# Refining a nanobody against a DUF7352 domain

The target is a DUF7352 domain-containing protein from Acinetobacter.

Target sequence: MKVVHKFPVTQAWEQTFEVSEGAQVLDIELSDGQPCVWMLIDLNAPKVPLTIFATHTGQLLQHEHGIYIKTLHVFNNLGQNIVTHFFRKP

Starting nanobody, numbered sequentially along the chain: QVQLQESGGGLVQAGGSLRLSCAASGSISSDYRVTWYRQAPGKQREWVATMLSSGTTYYASSVEGRFTLSRDNAKNTVYLQMNSLKPEDTAVYYCNLGSPFGSYWGQGTQVTVSS

Co-folded model of the target and the binder:
């Protein structure tokens, strides 16, 4: 049995979620001003770590085999468009 | 708000050394990166080196072994020690302080390496 869960995404370049084996990342987007990630979760699978990491355009990508998720555009309080590319570890 | 000031650029002979500074003021995120980029005339901006808030450092292959990042937390300053400089290191060097949803740039400092 599968369900979609939402998790907050923090101000970290890399973060790990304890989720079901085989969980699928569906999207990263703002939800009421909070960056969040939605995942498809198998309620019957054991929990394993799933790591998401980020970079900006032109910055080092720490993990060469990351699976791309999404590029998110967030405007900060100075009106700058912060462009962040999100990946997951395989 | 964060403000960055680069300094330490200049003219140096090939084989020489310079130390660049990136001084930050204001409220700094706890999970930050300080990244040095450089841009030579007519070229795209090139990543040089990154320091994580943990102190972990990464270098472009073109500078590894010659350039070293360090920091002084009391001064909120990151240094780029550039040794064994080559004419191809000539560029404007830029400092960036970033978090996943924040990015701040300095004005740049010119480094010129003559043969």
């Amino acid at each position: 049995m599968k369900v979609v869960h939402k998790f907050p995404v923090t101000q970290a370049w890399e973060q790990t979620f304890e989720v079901s084996e085989g969980a699928q990342v569906l999207d990263i987007e703002l939800s009421d001003g909070q960056p969040c990630v939605w995942m498809l979760i198998d309620l019957n699978a054991p929990k394993v770590p799933l790591t998401i990491f980020a970079t900006h355009t032109g910055q080092l990508l720490q993990h060469e085999h990351g699976i791309y998720i999404k590029t998110l555009h967030v405007f900060n309080n100075l009106g700058q468009n912060i462009v962040t590319h999100f990946f997951r570890k395989p | 708000q964060v403000q960055l000031q680069e300094s330490g650029g200049g003219l140096v002979q090939a084989g020489g050394s310079l130390r660049l500074s990136c001084a930050a003021s204001g409220s700094i995120s706890s999970d930050y990166r300080v990244t040095w980029y450089r841009q030579a005339p007519g070229k795209q901006r090139e990543w040089v080196a990154t320091m994580l808030s943990s102190g972990t450092t990464y270098y472009a292959s073109s500078v590894e072994g010659r350039f070293t990042l360090s920091r002084d937390n009391a001064k909120n300053t990151v240094y780029l020690q550039m040794n064994s400089l080559k004419p191809e290191d000539t560029a404007v060097y830029y400092c960036n302080l970033g978090s996943p949803f924040g990015s701040y740039w300095g004005q740049g400092t010119q480094v010129t390496v003559s043969s």

All structures and binding effects described here come from computation rather than laboratory measurement.

## Round 1

The binder changes from R to M at position 33 and F to Y at position 101, and computed binding goes down. In the baseline, R33 in CDR1 lies against target W13 and hydrogen-bonds to Q62, while F101 in CDR3 nestles among target Q11, P35, V74 and F86. Methionine cannot supply that bond, and tyrosine brings a hydroxyl to a largely nonpolar site. Either could matter, but the variant's placement is too uncertain to tell.

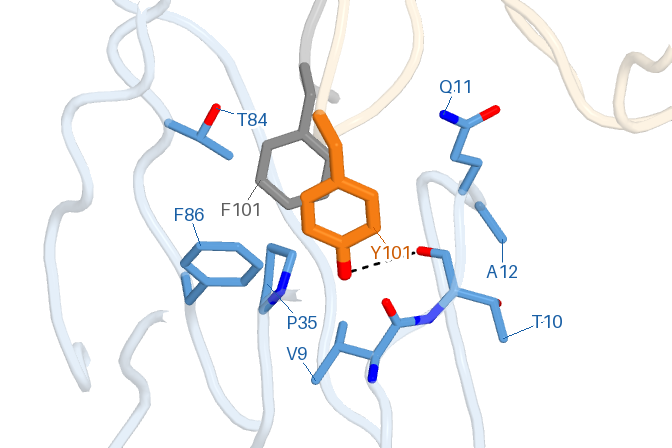
F to Y at position 101 near target Q11, P35 and F86, with the old side chain gray, the new one orange and target residues blue. The close-ups each come from a single predicted structure, whose polar contacts are dashed; a bond that most other predictions lack is treated as absent in the text.

## Round 2

With G to W at position 98 and S to I at position 99, the binder is predicted to bind more weakly. In CDR3, G98 only grazes target W13, while S99 hydrogen-bonds to Q11 and, through its backbone, to H56. No reliable complex emerges, so crowding by the larger side chains is only a possibility.

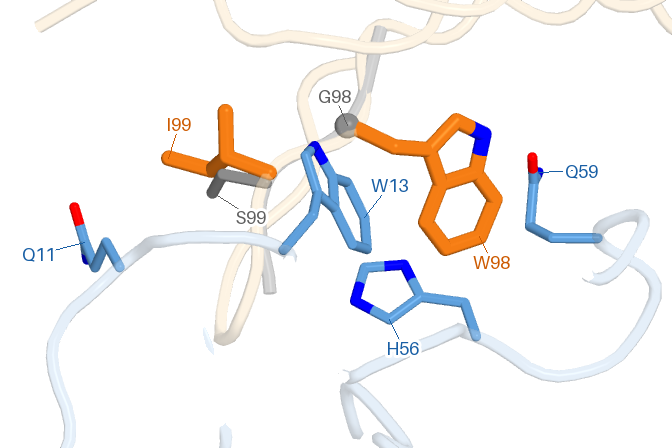
G to W at position 98 and S to I at position 99, near target Q11, W13, H56 and Q59.

## Round 3

Three substitutions come together: D to F at position 31, R to G at position 33 and F to Y at position 101. Computed binding goes down. D31 in CDR1 touches target A12 and hydrogen-bonds to the W13 backbone, which a phenylalanine side chain cannot do. Glycine also removes the arginine that meets W13. The new arrangement is unresolved.

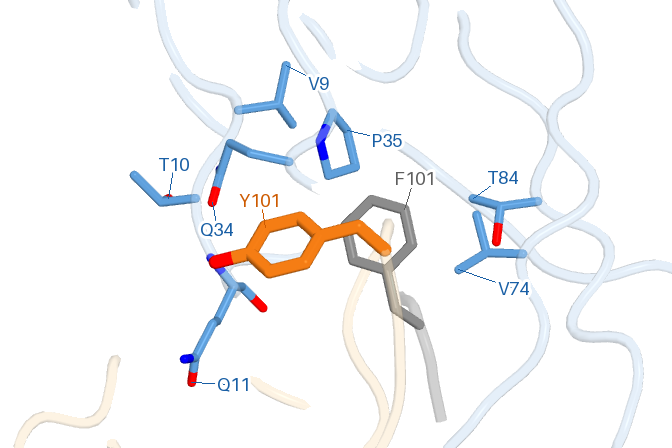
F to Y at position 101, beside target Q11, P35 and V74.

## Round 4

D to K at position 31, R to F at position 33 and F to Y at position 101 give a design predicted to bind more weakly. It has no dependable fit, and the charge reversal at 31 cannot be judged separately. Each tyrosine at 101 has accompanied the loss of R33, so those effects are entangled too.

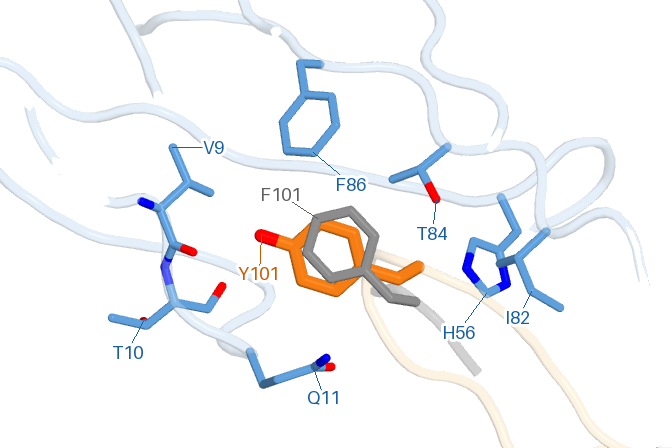
F to Y at position 101 near target Q11, T84 and F86, with the variant laid onto the earlier design's pose.

## Round 5

Computed binding stays about the same after G to L at position 98 and S to E at position 99. L98 reaches target W13, H56 and Q59, and E99 preserves the hydrogen bonds to Q11 and H56. Both positions evidently have room for more. However, binder Y58 loses its packing against target L60, which may offset the added contact.

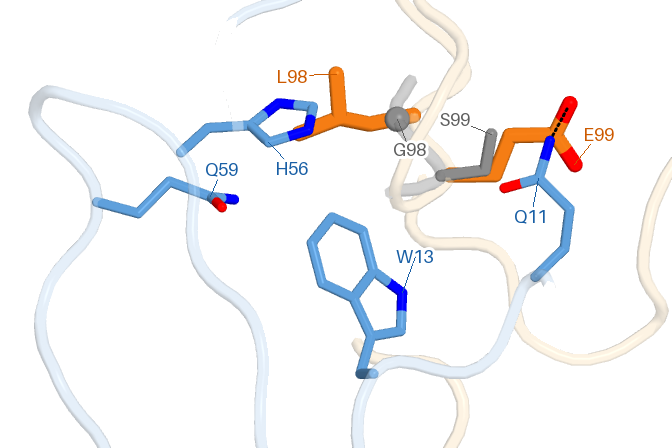
G to L at position 98 and S to E at position 99, with target Q11, W13, H56 and Q59.

## Round 6

The substitutions are R to P at position 33 and G to T at position 102, and computed binding goes down. Proline lacks arginine's reach and restricts the backbone. Threonine replaces a flexible CDR3 glycine that skims target H56 and I82. Either might distort a loop, though no trustworthy complex is available to check.

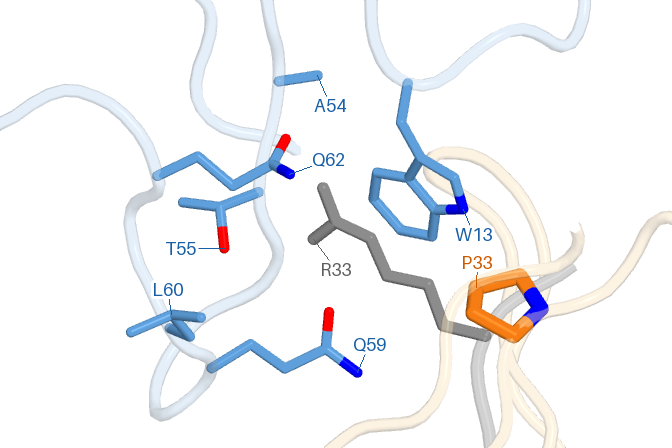
R to P at position 33 near target W13, Q59 and Q62, with the variant superimposed on the earlier design's pose.

## Round 7

This variant carries R to Y at position 33, S to G at position 99 and G to A at position 102. It is predicted to bind more weakly. Tyrosine could in principle stack against target W13, but it lacks arginine's charge and flexibility, and glycine gives up the side-chain bond to Q11. Where the variant sits remains unclear.

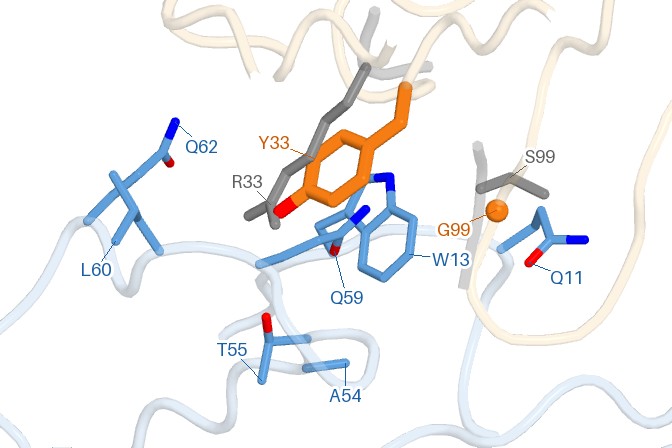
R to Y at position 33 and S to G at position 99, near target Q11, W13 and Q62.

## Round 8

After N to Y at position 96 and S to A at position 99, computed binding goes down. N96, at the base of CDR3, hydrogen-bonds to target Q59, and a bulky ring may not fit in its place. Alanine removes the hydroxyl that bonds to target Q11. Without a settled complex, both explanations are tentative.

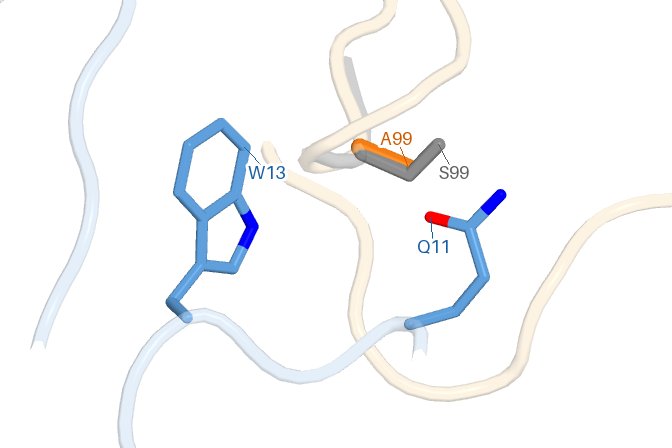
S to A at position 99, beside target Q11 and W13.

## Round 9

D to Y at position 31 is paired with S to G at position 103, and the binder is predicted to bind more weakly. Tyrosine is unlikely to reproduce aspartate's short reach to the target W13 backbone. S103 in CDR3 only brushes target H56, Q80 and I82, though glycine could loosen the loop. The variant cannot be placed reliably.

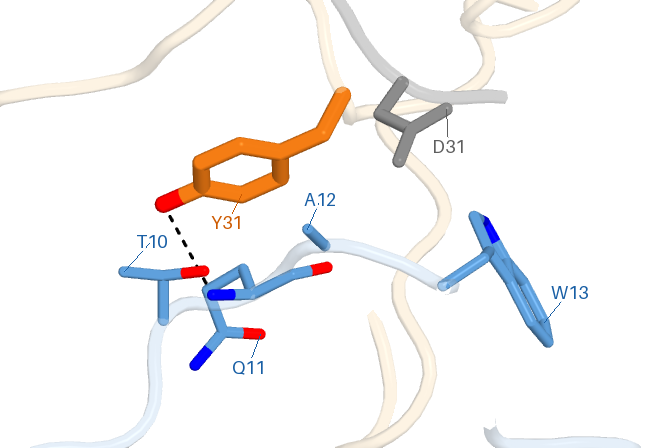
D to Y at position 31, near target T10, Q11, A12 and W13.

## Round 10

Computed binding goes down with R to Y at position 33 and S to D at position 99, again without a credible complex. Glutamate at 99 was tolerated in round 5, so negative charge alone is an unlikely cause. Suspicion falls on losing R33 and its contacts with target W13 and Q62. The starting design is still the baseline.

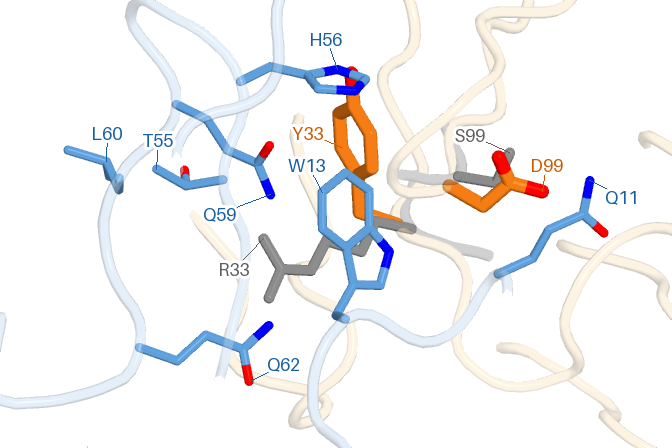
R to Y at position 33 and S to D at position 99, with target Q11, W13, Q59 and Q62.

## Round 11

The binder takes Y to I at position 58, G to D at position 98 and G to A at position 102. Computed binding goes up, and all three carry forward into the baseline.

D98 lies against target W13 and H56 and hydrogen-bonds to H56 and Q59, plausibly suiting this partly polar patch better than leucine did. I58 in CDR2 gives up tyrosine's contacts with target L60 and Q62, while A102 makes only light contact. Elsewhere, R33 now bonds to target Q59, and the backbones of F101 and S103 bond to target N76 and Q80. The gain belongs to the combination.

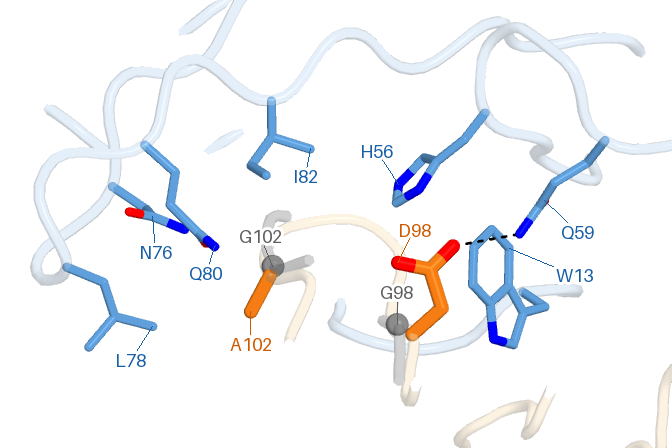
G to D at position 98 and G to A at position 102, with target W13, H56, Q59, N76 and Q80.

## Round 12

With R to I at position 33, P to F at position 100 and F to L at position 101, the design is predicted to bind more weakly. I33 touches target W13 and Q59 but cannot keep the hydrogen bond. In CDR3, F100 reaches target F86 yet loses proline's backbone bond to T84. L101 lets go of target V9, P35 and F86, suggesting that it underfills the site. Bonds from D98 to target H56 and S99 to target Q11 also disappear.

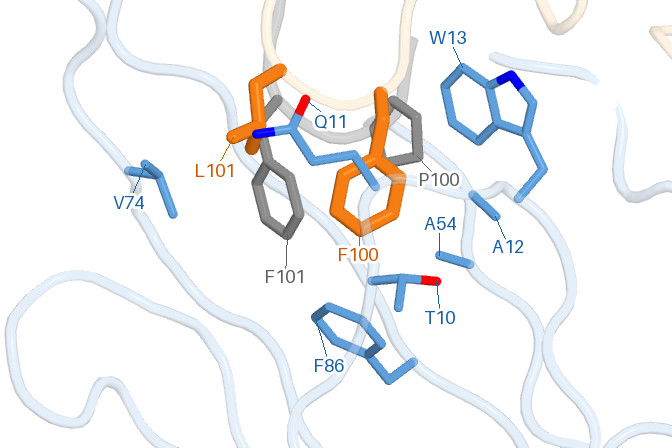
P to F at position 100 and F to L at position 101, among target Q11, W13, V74 and F86.

## Round 13

D to P at position 31 and S to F at position 99 leave computed binding essentially unchanged, so the baseline stays. P31 loses the backbone bond to target W13. F99 trades a hydrogen bond to target Q11 for packing against it and keeps the backbone bond to H56. Binder L52 also meets target Q62, so gains and losses may cancel.

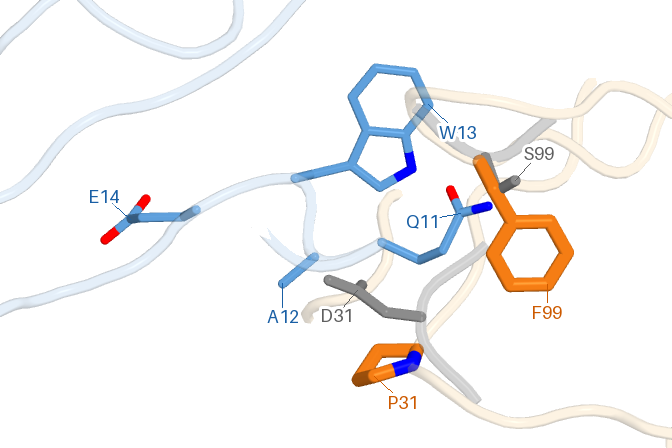
D to P at position 31 and S to F at position 99, beside target Q11, A12 and W13.

## Round 14

Next come D to W at position 98 and A to Y at position 102, and computed binding goes down. W98 still contacts target W13 and H56 but loses the hydrogen bonds to H56 and Q59. Y102 gains packing with target Q11, N76 and L78 and a bond to N77. The added surface apparently fails to repay the polar contacts lost at 98.

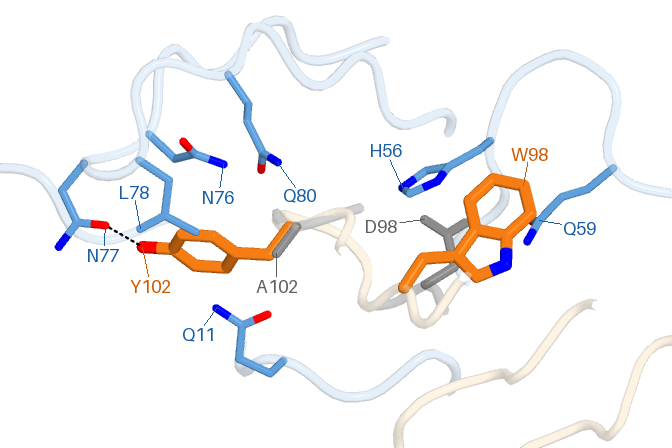
D to W at position 98 and A to Y at position 102, near target H56, Q59, N76, N77 and L78.

## Round 15

Changing D to T at position 98 and S to L at position 99 gives a binder predicted to bind more tightly, and it becomes the baseline. T98 retains the packing with target W13 and H56 and the bond to Q59, though not the bond to H56. L99 rests against target Q11, its backbone still bonded to H56.

Threonine may keep the useful polarity without the cost of burying a charge. The contacts only partly explain the result: F101 gains target L72, but the backbone bonds to target N76 and Q80 are lost, as is binder Y104's contact with target L78.

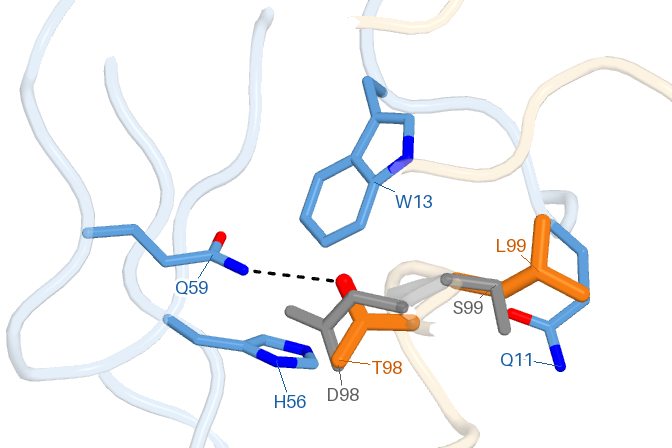
D to T at position 98 and S to L at position 99, with target Q11, W13, H56 and Q59.

## Round 16

With I to N at position 58 and A to D at position 102, computed binding goes up by a large margin. Both substitutions join the baseline.

I58 had come to rest against target L60, and N58 keeps that contact while adding a hydrogen bond to Q62. D102 replaces alanine's glancing contacts with packing and a hydrogen bond to target N76. Binder D31 also settles against target A12 and W13, though F101 loses target L72. Short polar side chains seem well matched to these target amides, but their separate contributions are unknown.

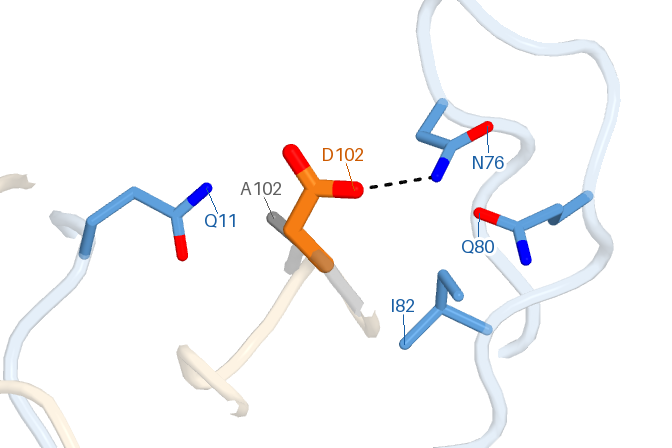
A to D at position 102, near target Q11, N76, Q80 and I82.

## Round 17

The substitutions N to Q at position 58 and P to Y at position 100 yield a design predicted to bind more weakly. Q58, just a methylene longer, holds neither target L60 nor Q62. Y100 adds contacts with target T10, A54 and F86, but the binder shifts and D31 loses its packing and hydrogen bonds with target W13. A locally richer interface may thus come at the expense of the other loops.

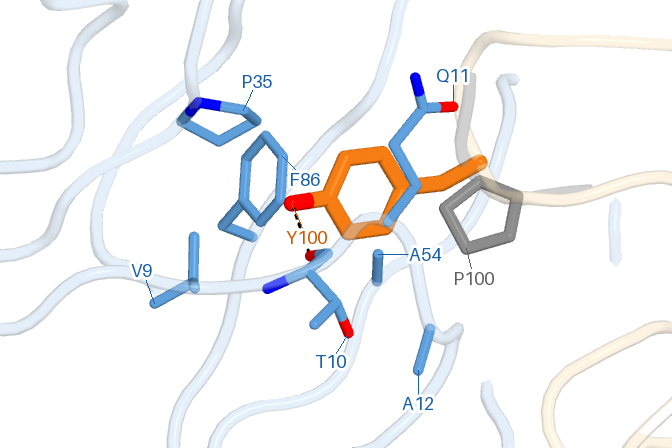
P to Y at position 100, among target T10, Q11, A12, A54 and F86.

## Round 18

Computed binding goes down after F to L at position 101 and S to H at position 103. L101 touches target Q11, P35 and T84 but gives up V9, V74 and F86, again suggesting an underfilled site. H103 meets target I82 but loses the backbone bond to Q80 that S103 has in this baseline. L99 also slips off target Q11.

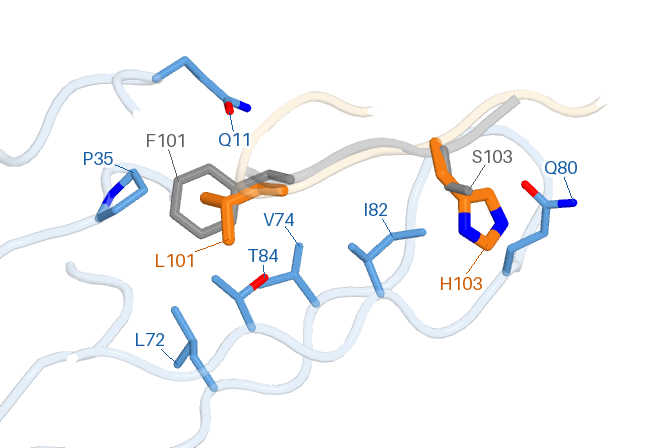
F to L at position 101 and S to H at position 103, with target Q11, P35, V74, Q80 and I82.

## What this target wants

The best design comes from round 16 and is predicted to bind far more tightly than the start, with a confidently modelled interface. Its net substitutions are Y to N at position 58, G to T at position 98, S to L at position 99 and G to D at position 102.

Final sequence: QVQLQESGGGLVQAGGSLRLSCAASGSISSDYRVTWYRQAPGKQREWVATMLSSGTTNYASSVEGRFTLSRDNAKNTVYLQMNSLKPEDTAVYYCNLTLPFDSYWGQGTQVTVSS

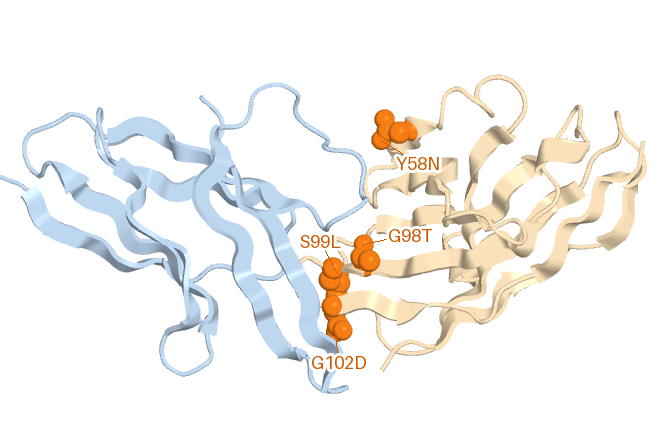
The final complex, with the target pale blue, the binder pale orange and side chains that differ from the start as orange spheres.

The predictions favor a CDR3 core of compact P100, against target Q11, A12 and W13, and aromatic F101, among target V9, P35, V74 and F86. Backbone bonds from binder positions 99 and 100 to target H56 anchor it. Position 99 accepts varied side chains, with leucine in the best design.

Around this core, the predictions favor small polar residues: T98 for target Q59, D102 for N76, S103 for its backbone bond to Q80, and N58 for Q62. D31 and R33 engage target W13, with R33 also bonding to Q59, while framework W47 covers target L60.

The changes to avoid are replacing R33 or F101, putting large rings at 98 or 100, and lengthening N58. Each accompanies weaker computed binding, though always alongside other substitutions. Against this target, extra bulk appears to be a poor trade when it costs well-placed hydrogen bonds.